The target is an FeS cluster biogenesis domain-containing protein from Paenibacillus.

Target sequence: MFITFSASAARKLEPYLADGSAKLKLLHDTDRGCGMSGVPTLRLIGEPTGNDRQASGDPFTFYYEPWQEVFYEDNLRVDYNETEGSFSLRGDSQIYTSHLRFIDRVM

Starting minibinder: QSEREREYREIDREMGRFLNIMERLGKYKKSELKELGMTEKQFESIMAKARIAMARYREVVESGEPQFARRLRELERKVAYVRRLMAQ

Modelled complex:
Amino acid sequence: MFITFSASAARKLEPYLADGSAKLKLLHDTDRGCGMSGVPTLRLIGEPTGNDRQASGDPFTFYYEPWQEVFYEDNLRVDYNETEGSFSLRGDSQIYTSHLRFIDRVM
Amino acid sequence: QSEREREYREIDREMGRFLNIMERLGKYKKSELKELGMTEKQFESIMAKARIAMARYREVVESGEPQFARRLRELERKVAYVRRLMAQ
């Protein structure tokens, strides 16, 4: 699994990641949202757990839970719409959401 | 009409997500999914949601929206394949 972050997304995320104390995690929240397929979420974490696998991205690495890879394509793109102030997530064949939830509090 | 168009776009997006989920599940044996950390409860929840979604899509196709018929048949085949694979 690989995420390409747009220039605008990278600029938005950089301040959160600059000191190395926080890491990115992509998760699939089946308990939120209106759709039956669940809701993707991007969040900050402090320390990955044993359930977290590290994945490559450009420019950032990120974490995910291995079983949740079934919800996503292999190549993902995260963009940030500066006008709306929202992230988006898409793959090669589909748009997952135009309002990707971002949780900026470290857990 | 615009409400109908929004509904159809939502159905199309969800069907695409379930097709991808079933395709990826079909790459694994049951033991391999357990190694990834998927519980039986999580697997059955995914399959139950797919079954409910297929019932909705079938109603849309039967109401005269044939553009979804091919994708629905594909989804039904993938779901059946995943079920056979997990039954060993």

All structures and binding outcomes here are computed rather than measured, and reflect how a model rates the interface.

## Variant 1

What do L25I, in the binder's first helix, and Q42R, in its third, do together?

Predicted binding is improved, and this variant becomes the baseline. Position 25 still rests against target V70 and position 42 against target W67, although binder L36 stops packing there. Arginine may suit the tryptophan's aromatic face, but neither change is tested alone.

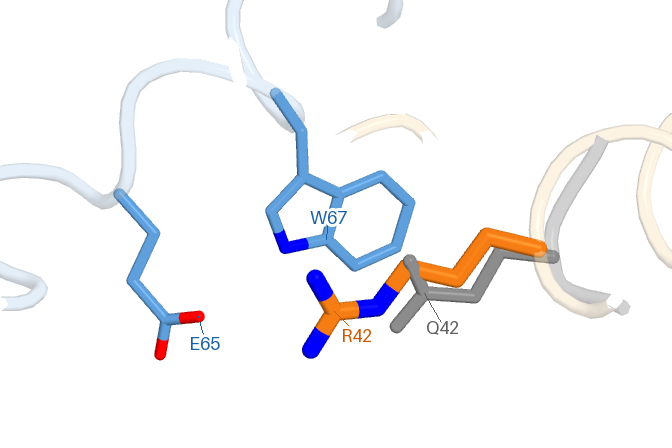
Q42R beside target E65 and W67, with the old side chain gray, the new one orange and target residues blue. Only one of the repeated predictions is pictured each time, with dashes for its possible hydrogen bonds; the description keeps to bonds found in a majority of the models.

## Variant 2

How does the binder fare with R17S in helix 1 and M38I in a loop?

Predicted binding is reduced. Serine hydrogen-bonds to target Q94 but lacks arginine's contacts with S37 and Y96, probably because it is too short. I38 keeps methionine's partners, target W67 and V70. Binder Y28 also loses its hydrogen bond to target E69.

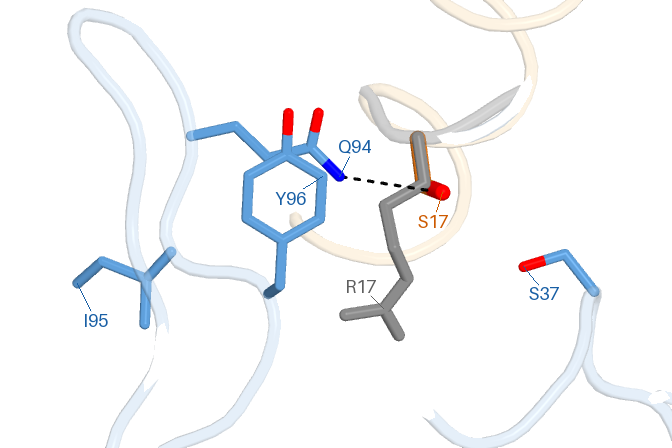
R17S with target S37, Q94 and Y96.

## Variant 3

What follows from R24N in helix 1 and R42V in helix 3?

The pair greatly reduces predicted binding. Asparagine still bonds to the target backbone, but arginine's salt bridge to target D74 and packing against Y72 disappear. V42 stays against target W67. Both changes remove a positive charge, and either loss could matter.

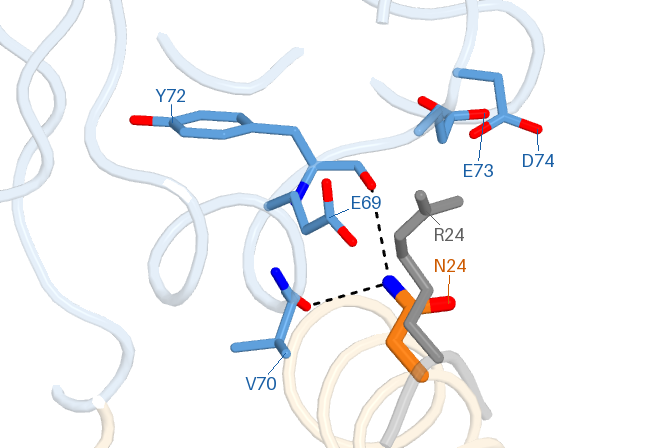
R24N near target V70, Y72 and D74.

## Variant 4

What happens when helix 3 takes I46Q and A53P?

Predicted binding is reduced. Position 46 leaves target F71 for T30, M36 and W67, while position 53 moves from target M36 to C34. The binder shifts, and its R17 loses target Y96. A polar glutamine in a hydrophobic spot or a helix-distorting proline could be responsible.

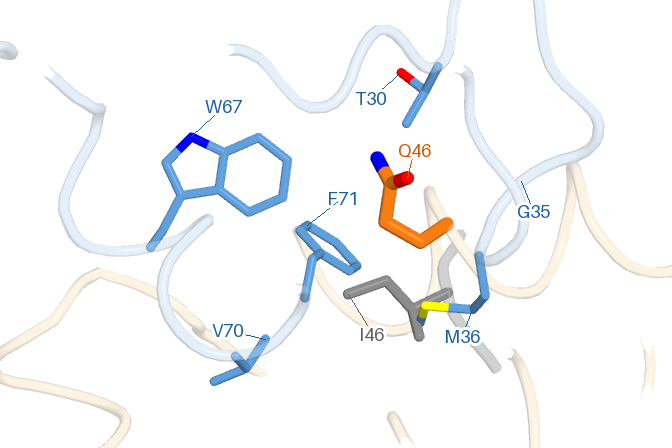
I46Q among target T30, M36, W67 and F71.

## Variant 5

How do two aromatics, E14F in helix 1 and I46Y in helix 3, perform?

They sharply reduce predicted binding. F14 packs against target M36, which glutamate only grazes, and Y46 meets target S37 as well as F71. However, binder R17 loses its bond to target Y96, and binder M38 leaves target V70. The rings may crowd the interface.

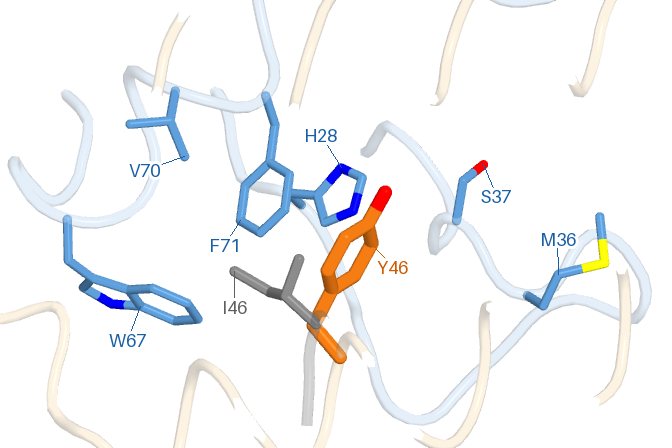
I46Y beside target S37 and F71.

## Variant 6

What is the effect of E14Q and R24F, both in helix 1?

Predicted binding is greatly reduced, and the model cannot place the binder reliably. In the baseline, E14 hardly meets the target, whereas R24 bonds to the target backbone at E69 and Y72 and pairs with D74. Phenylalanine's side chain can do neither, making it the likelier cause.

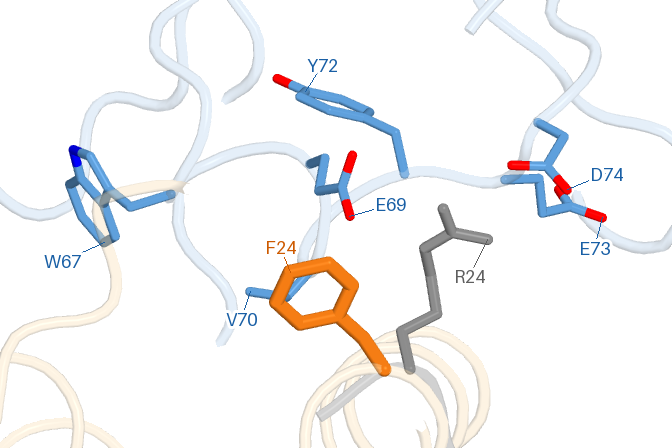
R24F, overlaid on the baseline pose, near target E69, Y72 and D74.

## Variant 7

Where do I21E in helix 1 and the loop change G37A lead?

They leave predicted binding much reduced, with no dependable bound arrangement. Baseline I21 lies against target F71, a hydrophobic neighbor that probably tolerates a charge poorly. G37 only brushes target W67, but alanine could also restrict the loop.

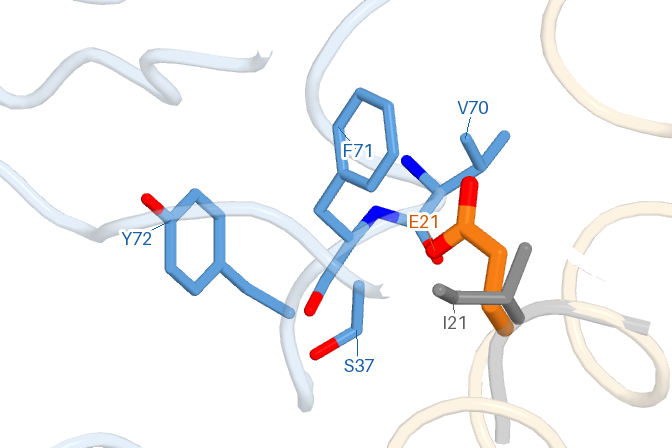
I21E, overlaid on the baseline pose, near target V70 and F71.

## Variant 8

What comes of E7R in helix 1 and R56F in helix 3?

Predicted binding is reduced. Neither position touches the target consistently, before or after, so the contacts do not explain the result.

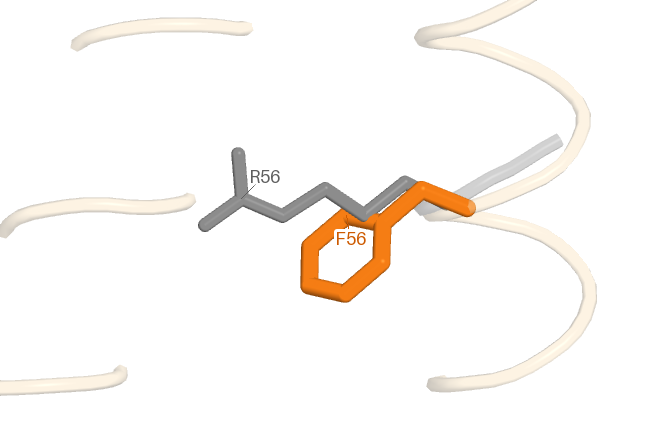
R56F, with no target residue near enough to draw.

## Variant 9

How do R13L in helix 1 and R42K in helix 3 compare with the baseline?

This variant has reduced predicted binding. Leucine settles against target I95, which R13 only skims, and lysine keeps the contact with target W67. Packing is gained elsewhere too, so the contacts offer no clear cause.

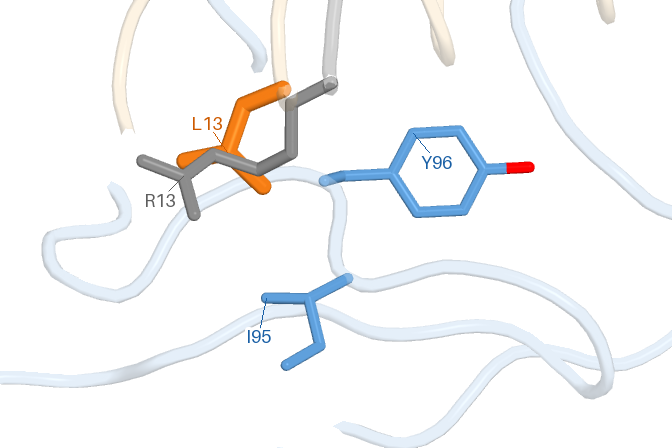
R13L beside target I95 and Y96.

## Variant 10

What if helix 2 takes L36F and helix 3 takes K49L?

Predicted binding is strongly reduced. F36 preserves leucine's packing against target P66 and its backbone bond to W67. L49 cannot make lysine's hydrogen bond to the target T30 backbone, and binder F18 loses target S37. This suggests that position 49 needs a donor, though F36 may contribute.

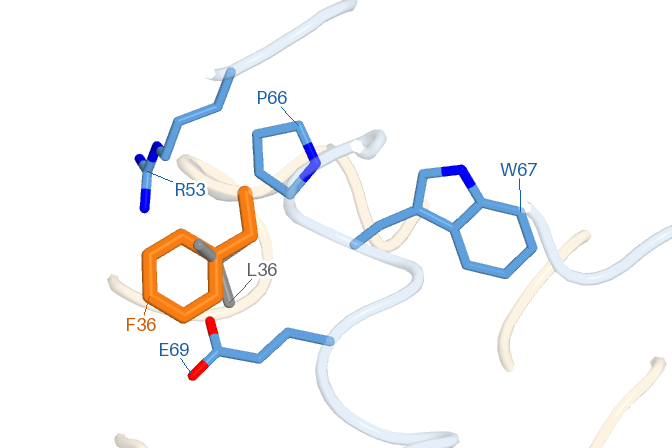
L36F with target P66, W67 and E69.

## Variant 11

What do R24K in helix 1 and I52V in helix 3 bring?

Predicted binding is essentially unchanged, so the baseline stays. Lysine retains the salt bridge to target D74, the bond to Y72's backbone and the packing against V70, suggesting that it can stand in for arginine. The shorter V52 loses target M36 at little apparent cost.

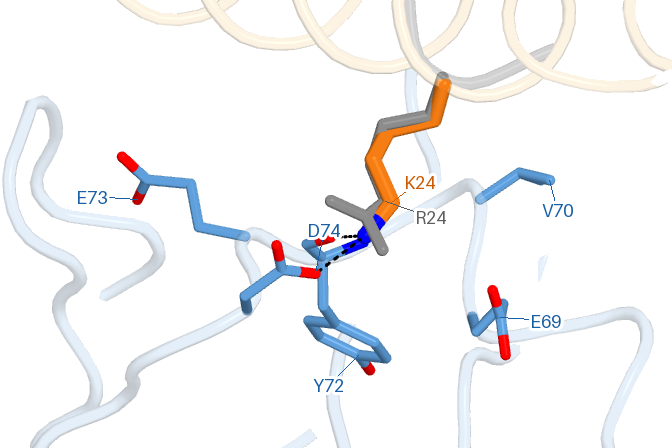
R24K near target V70, Y72 and D74.

## Variant 12

How does R17Y in helix 1 combine with the loop change Y28F?

The combination greatly reduces predicted binding. Y17 still lies against target S37 and Y96, but without arginine's hydrogen bonds. F28 lacks the hydroxyl that bonds to target E69, and binder K49 loses its bond to target T30. Packing seems a poor substitute for these polar links.

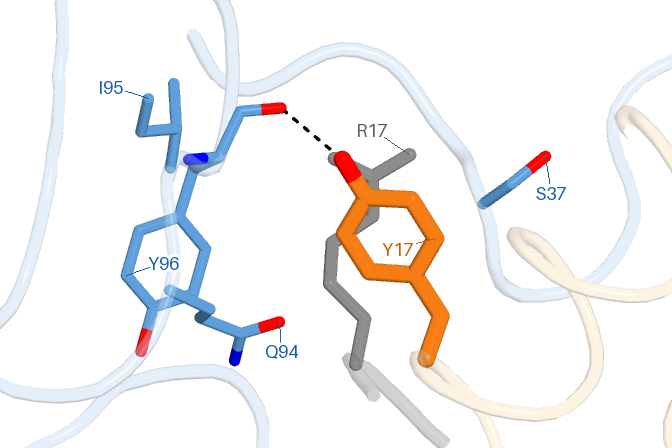
R17Y with target S37, Q94 and Y96.

## Variant 13

What results from M38I in a loop and R42Y in helix 3?

Predicted binding is severely reduced, and no trustworthy placement emerges. In the baseline, both positions touch target W67, with M38 also reaching V70. Branched or bulky replacements may fit there less well than flexible chains, but their roles cannot be separated.

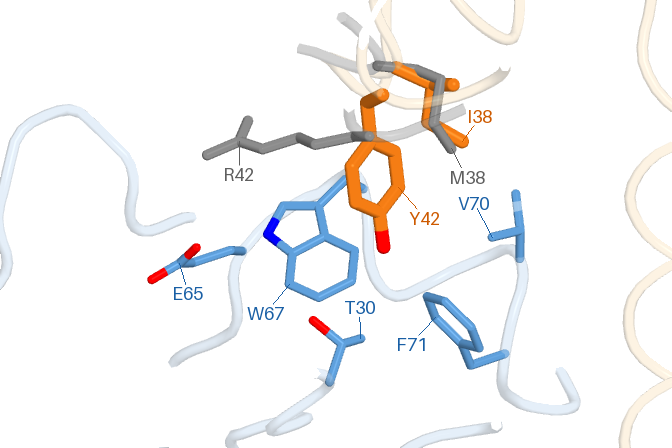
R42Y and M38I around target W67 and V70.

## Variant 14

How does the binder respond to I21L and R24M in helix 1?

Its predicted binding is greatly reduced. L21 keeps target F71 and adds V70. M24 retains only target V70, giving up arginine's backbone bonds and D74 salt bridge. Set beside the tolerated lysine, this points to a need for positive charge at 24.

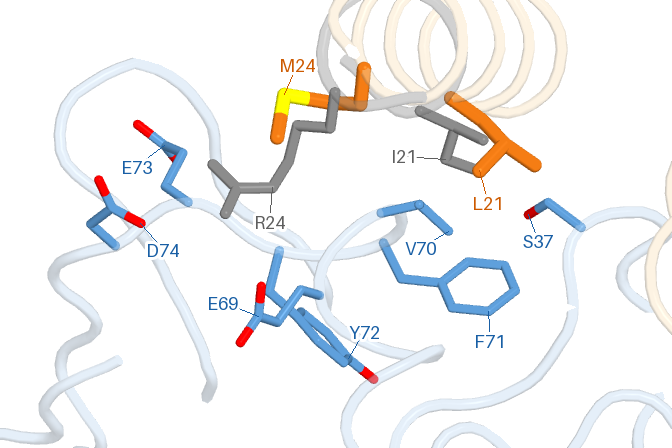
R24M and I21L near target V70, F71 and D74.

## Variant 15

What happens with I46Y and K49W, a turn apart in helix 3?

Together they sharply reduce predicted binding. Y46 maintains contact with target F71, but W49 loses lysine's bond to the target T30 backbone and makes only glancing contact with that loop. The two large rings may be hard to accommodate.

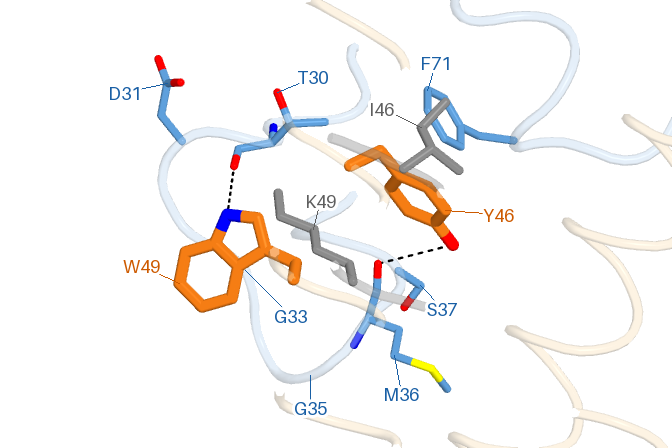
K49W and I46Y with target T30, M36 and F71.

## Variant 16

What do I21L in helix 1 and I46S in helix 3 do?

Predicted binding is much reduced. Both baseline isoleucines pack against target F71; leucine still does, but serine scarcely reaches it. The binder shifts, and its R17 loses target Y96. As with glutamine at 46, lost hydrophobic support may unsettle the fit.

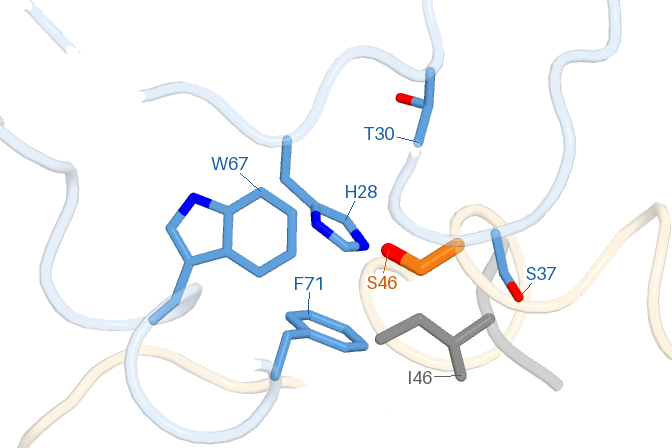
I46S near target W67 and F71, with the old binder overlaid on the new pose.

## Variant 17

How do R17Q in helix 1 and K49R in helix 3 fare?

They improve predicted binding, and both join the baseline. Where lysine bonds only to target T30, R49 bonds to the backbone of T30, R32, G33 and M36 and packs against T30 and S37. Q17 keeps just the bond to target Y96's backbone. R49's broad, donor-rich tip plausibly drives the gain, though the change is not isolated.

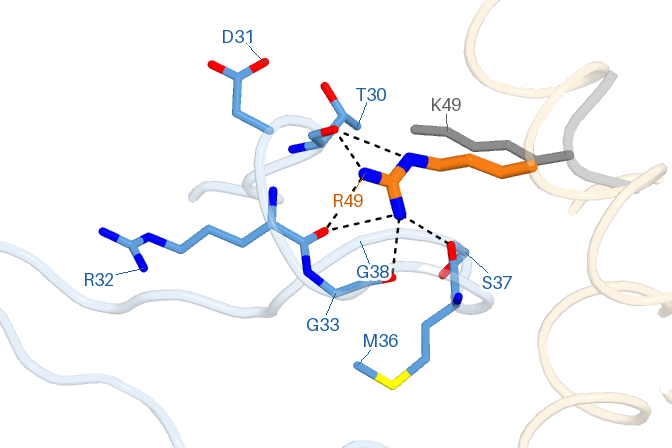
K49R with target T30, R32, G33, M36 and S37.

## Variant 18

What is the effect of R13I in helix 1 and E32D in helix 2?

Predicted binding is reduced. Position 13 only grazes target I95 and Y96 in either form, and binder position 32 has no stable partner. Binder L36 loses its packing against target E69, but the contacts explain little otherwise.

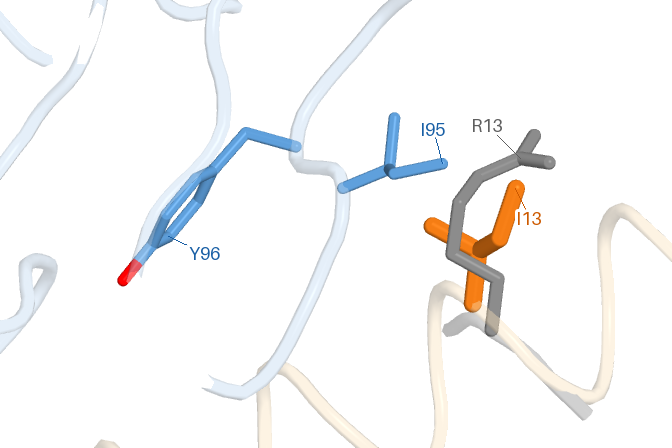
R13I beside target I95 and Y96.

## What the target wants

The best design carries R17Q, L25I, Q42R and K49R, and its predicted binding is greatly improved over the start, with a confidently modelled interface.

Final sequence: QSEREREYREIDREMGQFLNIMERIGKYKKSELKELGMTEKRFESIMARARIAMARYREVVESGEPQFARRLRELERKVAYVRRLMAQ

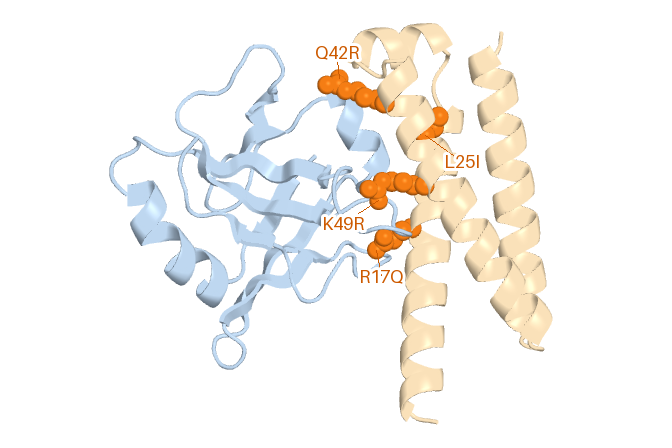
The final complex, with the target pale blue, the binder pale orange and side chains that differ from the start as orange spheres.

The predictions favor hydrophobic side chains of moderate size over the target's helical patch: binder I21 and I46 against F71, I25 and M38 against V70, and L36 against P66. Binder M38 and R42 cover target W67, while binder F18 meets the target loop at M36 and S37.

Around this core, they favor hydrogen-bond donors that reach the target's backbone: arginine at 49 for the loop from T30 to M36, glutamine or arginine at 17 for Y96, and arginine or lysine at 24 for Y72. Positive charge at 24 seems to suit its acidic surroundings, although the final model lacks the salt bridge to target D74. Binder Y28 supplies a hydroxyl for target E69.

Because the changes come in pairs, each warning is an inference. The predictions favor avoiding a charge at 21, polar or bulky aromatic residues at 46, neutral replacements at 24 and 49, and extra packing that comes at the expense of these hydrogen bonds.